# Changing a minibinder against HypA, round by round

The starting design was a 66-residue minibinder laid against HypA, a hydrogenase maturation factor from Ktedonobacterales. Nothing was measured in a lab: every structure and outcome here is a computed prediction.

Target: MHELSIAQGIADVVEEQARICNAAHVREIRLKIGEANGVVYDSLTFCFEMIASLNPMLAGVQLVIDHVPHRAYCQTCHQDFVILNYIPQCPHCQQWSREIISGTELEVLEMEFASGGEEQ

Starting binder: RRPRITIKYQPIGDALLAHVRRRNVDDDDDDDDHETYLIIPPKDPNGPTYIYKLVNGRFVLIAVRQ

Backbone model:
Amino acid sequence: MHELSIAQGIADVVEEQARICNAAHVREIRLKIGEANGVVYDSLTFCFEMIASLNPMLAGVQLVIDHVPHRAYCQTCHQDFVILNYIPQCPHCQQWSREIISGTELEVLEMEFASGGEEQ
Amino acid sequence: RRPRITIKYQPIGDALLAHVRRRNVDDDDDDDDHETYLIIPPKDPNGPTYIYKLVNGRFVLIAVRQ
């Protein structure tokens, strides 16, 4: 998946939501991006900022990114662990986990609108 | 209050599926609004992007971005 296409998809849906809510501008977008989803963070950020600068609804928007680690659950040890190098091997029991908890997220967690939806 | 909006994106091939959950600002009885969008990128750099919304079990074209 190309970062430009992802950035454009974020902008498209955020803009539509702002329109539905009669917002004047989008002030902030908080993203949740997993480290194992194949997205290069700097490329996504660059693409989004470029797209936003050309869109009156998004011009000047602040992008805040929550990075989410690649994690699994060990059913033998009943605990979560961080996956290193895409190898879901529990560091305690050395068994491979089949239950991935996080790391593939591509989400808008929230957005903040200017003017708050008050009527003018 | 402000609406609370979350969007979960799922890449499917070259397309992007977006699931929106929007909680209205009214009192404590609000049901969440749920919307689904499908974004089809252009096959060539100069082609259009198609944006569909799921309405009553069907994807309806709502925007074409050149």

The binder's first strand paired with a target strand through backbone hydrogen bonds, from I7 to target V108 and from Y9 to target L106. The rest of its sheet covered the target's helix around V13 and Q17. Each round changed the incumbent, the best binder so far.

## Round 1: I51M

I51, on strand 4, touched only target D12. I51M likely made a much tighter binder and became the incumbent. Methionine also reached target V13 and E16, so its longer, flexible side chain probably covered more of the helix.

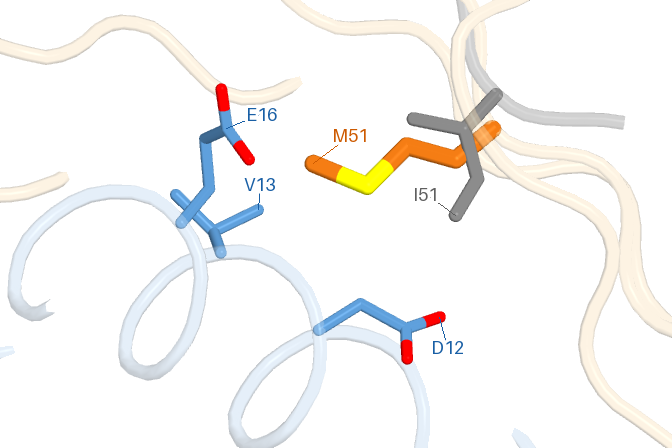
I51M beside target D12, V13 and E16, with the old side chain gray, the new one orange and target residues blue. Dashes in these pictures mark polar contacts in a single prediction; the text goes by what most predictions agree on, which may be fewer bonds.

## Round 2: I5V, Y9L, M51I

I5 touched target Q17, M111 and F113; Y9 lay against target G9, I10, V13 and L106; M51 spanned the helix. Given these changes, predicted binding was greatly diminished. V5 lost target F113, L9 lost G9 and V13, and I51 kept only D12. Reversing round 1 probably explained at least part of the drop.

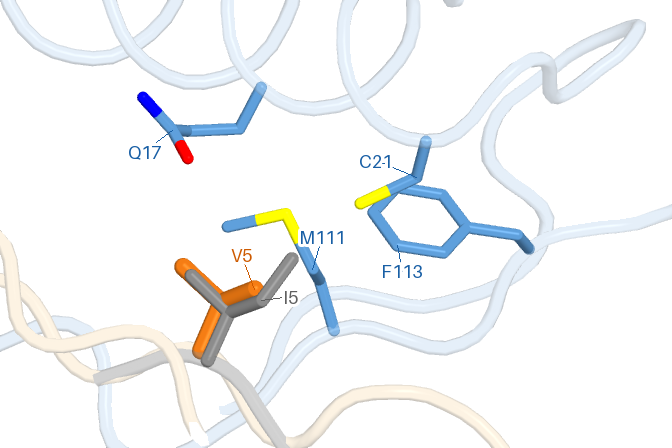
I5V with target Q17, M111 and F113.

## Round 3: R4M, V20N, I39P

R4 had no steady contact, while V20 touched target Q17 and I39 target V13. The trio was predicted to strongly disfavor binding, and no reliable complex emerged. Proline lacks a backbone NH and may have disrupted strand 3.

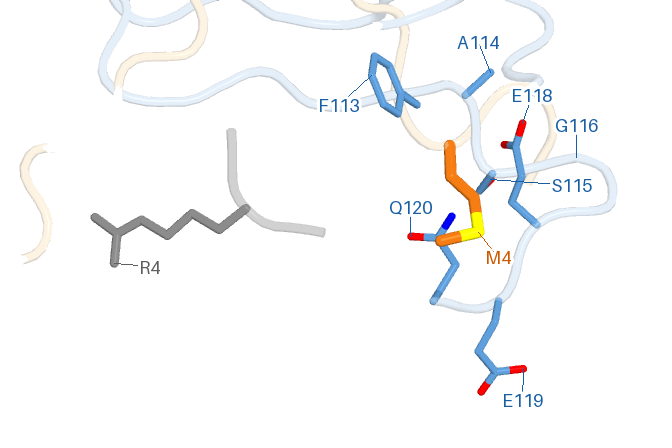
R4M overlaid on the earlier pose, with target F113, A114 and S115.

## Round 4: R1Q, K8M, Y9H

R1 had no lasting contact, K8 touched target E107, and Y9 sat between the target's helix and strand. Predicted binding was far worse than the incumbent's. The binder could not be placed reliably; polar histidine may have suited that greasy site poorly.

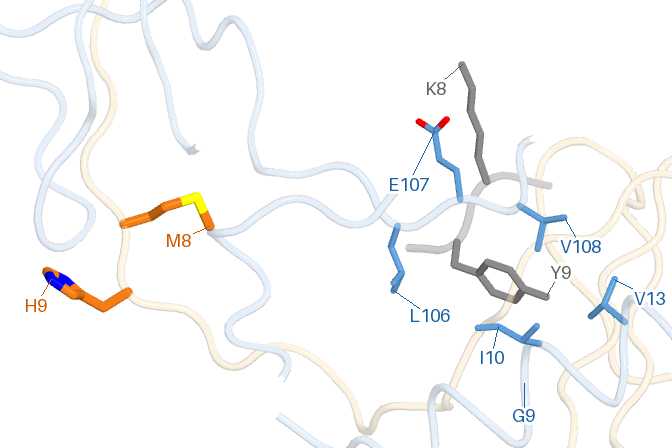
Y9H and K8M overlaid on the earlier pose, with target I10, L106 and E107.

## Round 5: Y9F, P11L, P41F

Y9 hydrogen-bonded to the backbone of target G9, P11 touched target L106, and loop residue P41 grazed target S5. The variant ranked higher for predicted binding and took over. F9 gave up that bond but kept target I10, V13 and L106, while L11 met target I6 and F41 rested against S5. Added nonpolar contact may have helped, though no change was isolated.

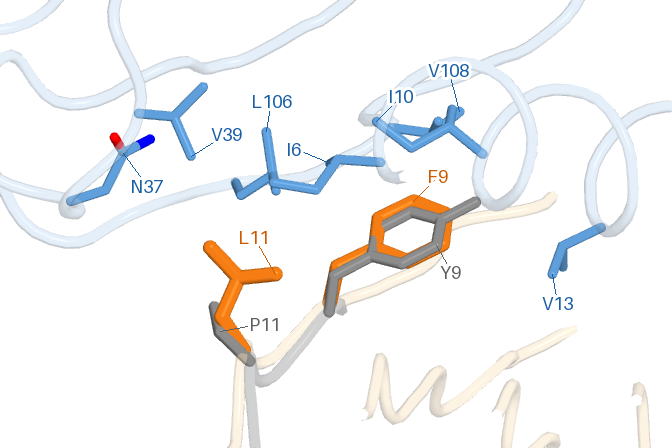
Y9F and P11L with target I6, I10, V13 and L106.

## Round 6: I5V, L11P, M51F, F59W

I5 touched target Q17, M111 and F113, L11 target I6, and M51 target D12 and V13; F59 had no steady partner. The changes seemed to leave modelled complex formation about the same, so the incumbent stayed. V5 kept its partners, P11 returned to target L106, F51 added target E16, and W59 stayed unengaged. These hydrophobic swaps appeared tolerable together.

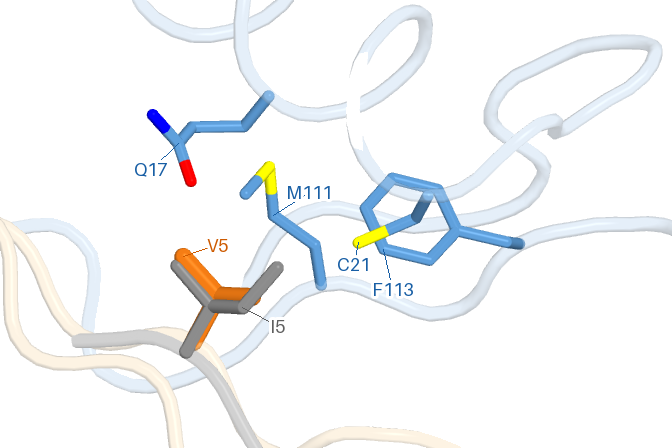
I5V with target Q17, C21, M111 and F113.

## Round 7: V20Y, Y37K, M51Y

V20 touched target Q17, Y37 covered target V13 and E16 and hydrogen-bonded to Q17, and M51 lay alongside. These changes likely made a much looser binder. Y20 hydrogen-bonded to target E16, K37 formed a salt bridge with it, and Y51 bonded to target D12. Exposed polar bonds probably could not repay the lost packing, including I5's against target M111 and F113.

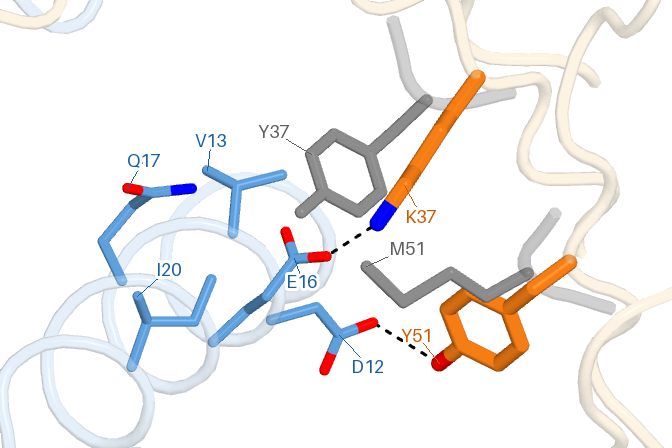
Y37K and M51Y with target D12, V13 and E16.

## Round 8: F9W

F9 nestled against target I10, V13 and L106. With tryptophan there, expected binding fell sharply. W9 kept those partners and added target E107, so the contacts did not explain the loss. The larger ring may have fitted awkwardly.

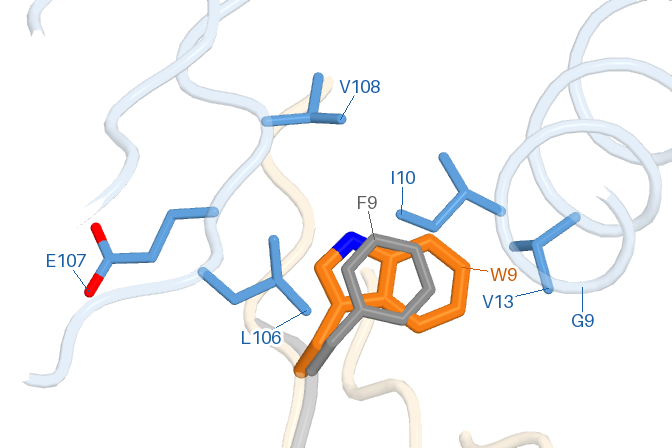
F9W with target I10, V13, L106 and E107.

## Round 9: R1G, P3Y, T6Q, L11P

R1 was unengaged, while P3 touched target C21, T6 target L109 and L11 target I6. The set was predicted to favor binding and became the incumbent. G1 stayed free, Y3 kept C21, and Q6 only brushed the target strand. P11 met target M1, I6 and L106, and F41 gained target M1 and G9. Closer packing at the helix's start was a plausible cause, though credit could not be divided.

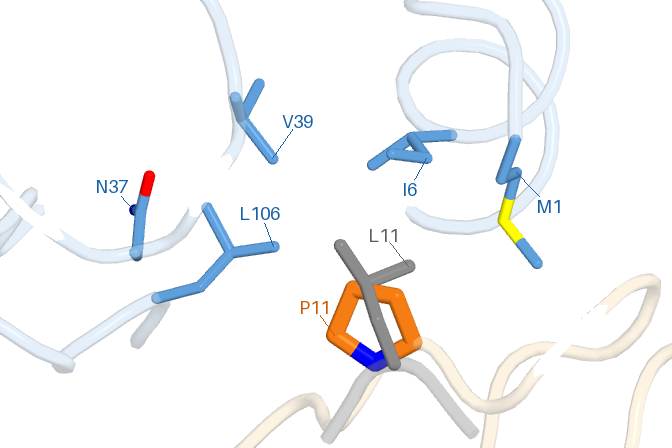
L11P with target M1, I6 and L106.

## Round 10: Y3S, F9Y, E35A, I62L

Y3 touched target C21, F9 sat beside target I10, E35 hydrogen-bonded to target Q17, and I62 skimmed target E16. Predicted binding was far below the incumbent's. S3 bonded to the backbone of target M111, Y9 to that of target I10, and L62 touched E16. A35 lost the Q17 bond, one possible cause among several.

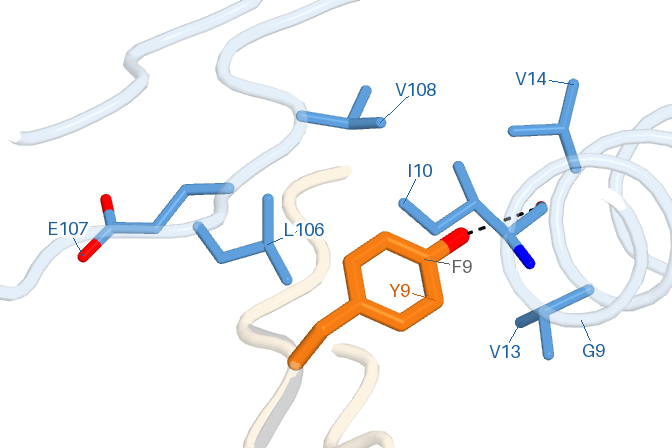
F9Y with target I10, V13 and L106.

## Round 11: K8F, L16E, V20Q, Y37F

K8 touched target E107, L16 target G9 and V20 target Q17, to which Y37 also hydrogen-bonded. The variant ranked far lower for predicted binding and had no dependable placement. Burying a charge at position 16 or removing Y37's hydroxyl could have contributed.

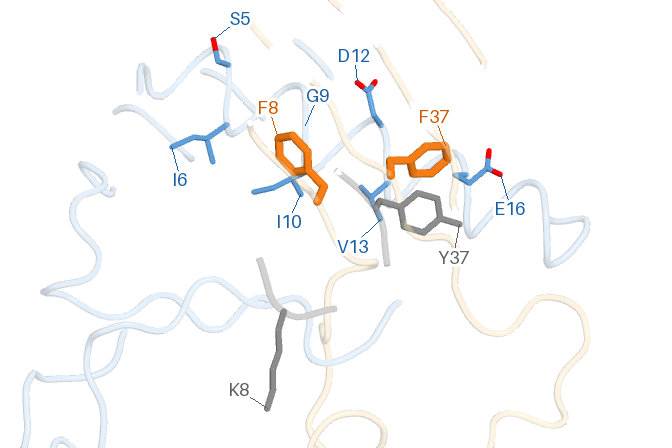
Y37F and K8F overlaid on the earlier pose, with target D12, V13 and E16.

## Round 12: F9W

F9 still touched target I10, V13 and L106 in the newer incumbent. Tryptophan seemed to strongly disfavor the modelled complex. It added target E107 and V108, but as in round 8, the site apparently preferred the smaller ring.

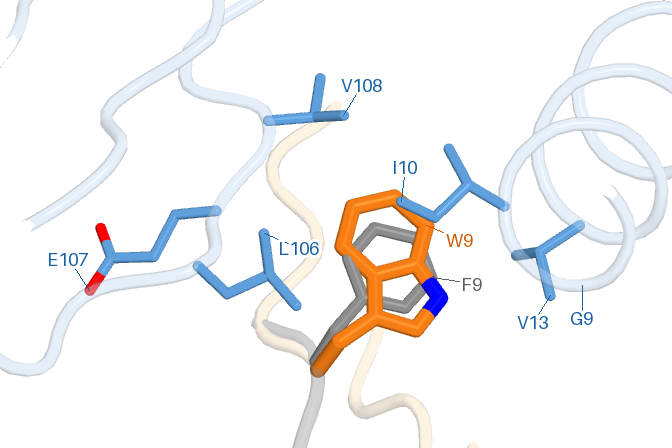
F9W with target I10, L106, E107 and V108.

## Round 13: F9L, E35N, F41Y

F9 reached target V13, E35 bonded to target Q17, and F41 covered target M1, S5 and G9. The changes likely made a looser binder. L9 lost V13 and N35 lost Q17, which probably outweighed Y41's new hydrogen bonds to the backbone of target S5 and G9.

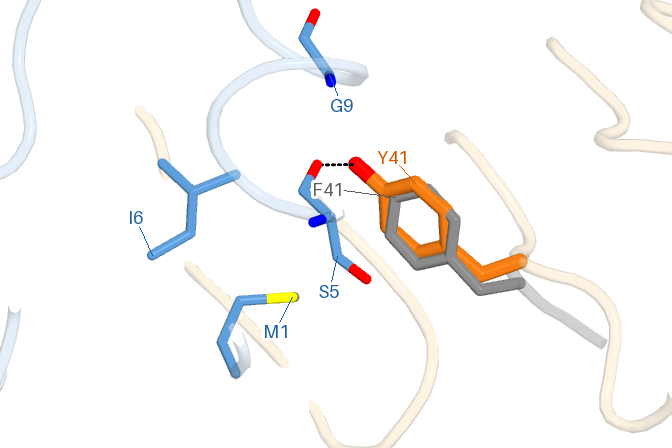
F41Y with target M1, S5 and G9.

## Round 14: Y3L, F9L, F41P

Y3 touched target C21, while F9 and F41 lay against the helix. Given these changes, expected binding was greatly diminished. L3 kept C21 and R2 gained salt bridges to target E110 and E112, but L9 lost target V13 and P41 only grazed target S5. Removing both rings probably left the helix poorly covered.

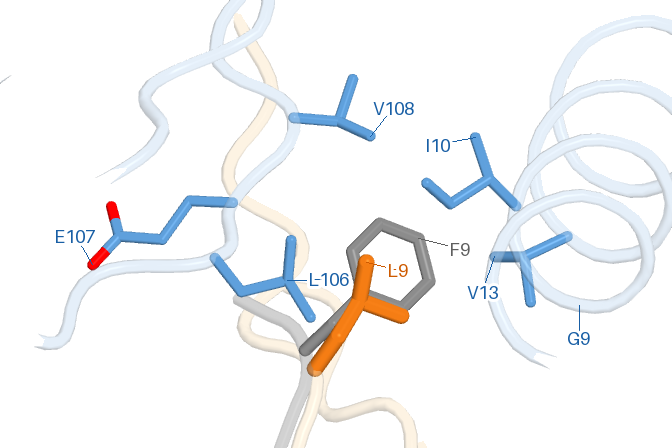
F9L with target I10, V13 and L106.

## Round 15: I7H

I7 lay against target V13 and V108. Histidine there was predicted to strongly disfavor binding. H7 kept both partners and the backbone bond, adding target M111, while Y37 lost target V13 and F41 lost target M1. Burying a polar ring among hydrophobic side chains was the likely cost.

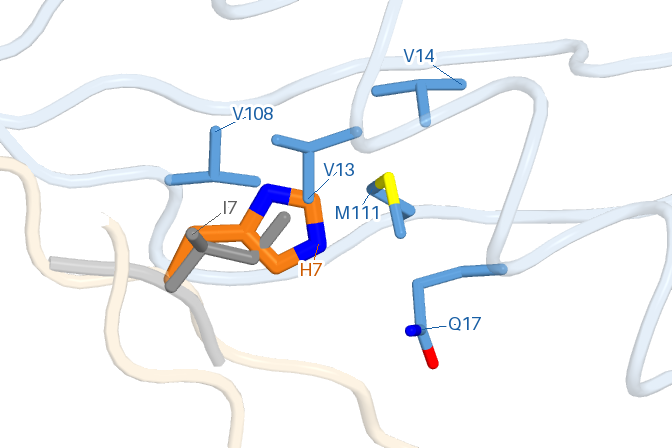
I7H with target V13, V108 and M111.

## Round 16: Q6N

Q6 only brushed target V108 and L109. Predicted binding with Q6N was about equal to the incumbent's, which was retained. N6 hydrogen-bonded to target E107 and the backbone of V108, bonds perhaps worth little where water competes.

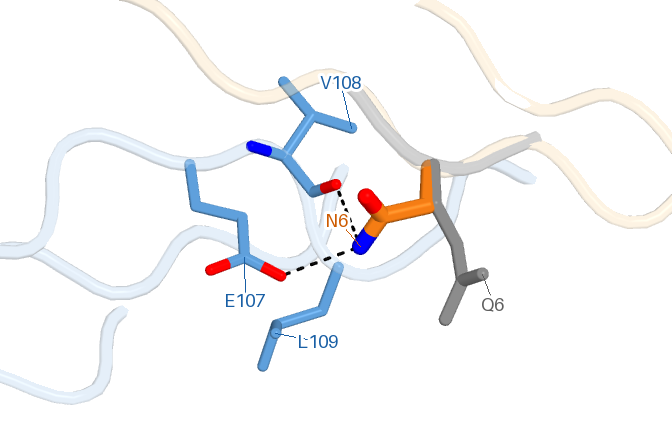
Q6N with target E107, V108 and L109.

## The final design

The best design came from round 9 and carried R1G, P3Y, T6Q, Y9F, P41F and I51M. Its interface was confidently modelled, and its predicted binding far exceeded the start's.

Final binder: GRYRIQIKFQPIGDALLAHVRRRNVDDDDDDDDHETYLIIFPKDPNGPTYMYKLVNGRFVLIAVRQ

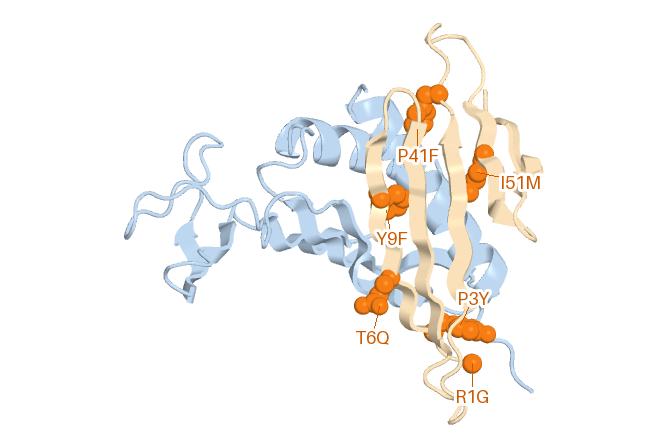
The final complex, with the target pale blue, the binder pale orange and side chains that differ from the start as orange spheres.

## What this target wants

The predictions favored a strand paired with target L106 and V108, presenting hydrophobic side chains at binder positions 5, 7 and 9, with isoleucine at 7 and phenylalanine at 9. Methionine at 51, reaching across target D12, V13 and E16, gave the clearest single gain. The best design also covered the helix's start with P11 and F41, hydrogen-bonded to target Q17 through R22, E35 and Y37, and paired R65 with target D12 and E15, though these were never tested singly.

The predictions argued most directly against tryptophan at 9 and histidine at 7. Leucine at 9 and loss of E35 appeared only in poorer combinations. Extra hydrogen bonds and salt bridges did not rescue variants that gave up nonpolar packing.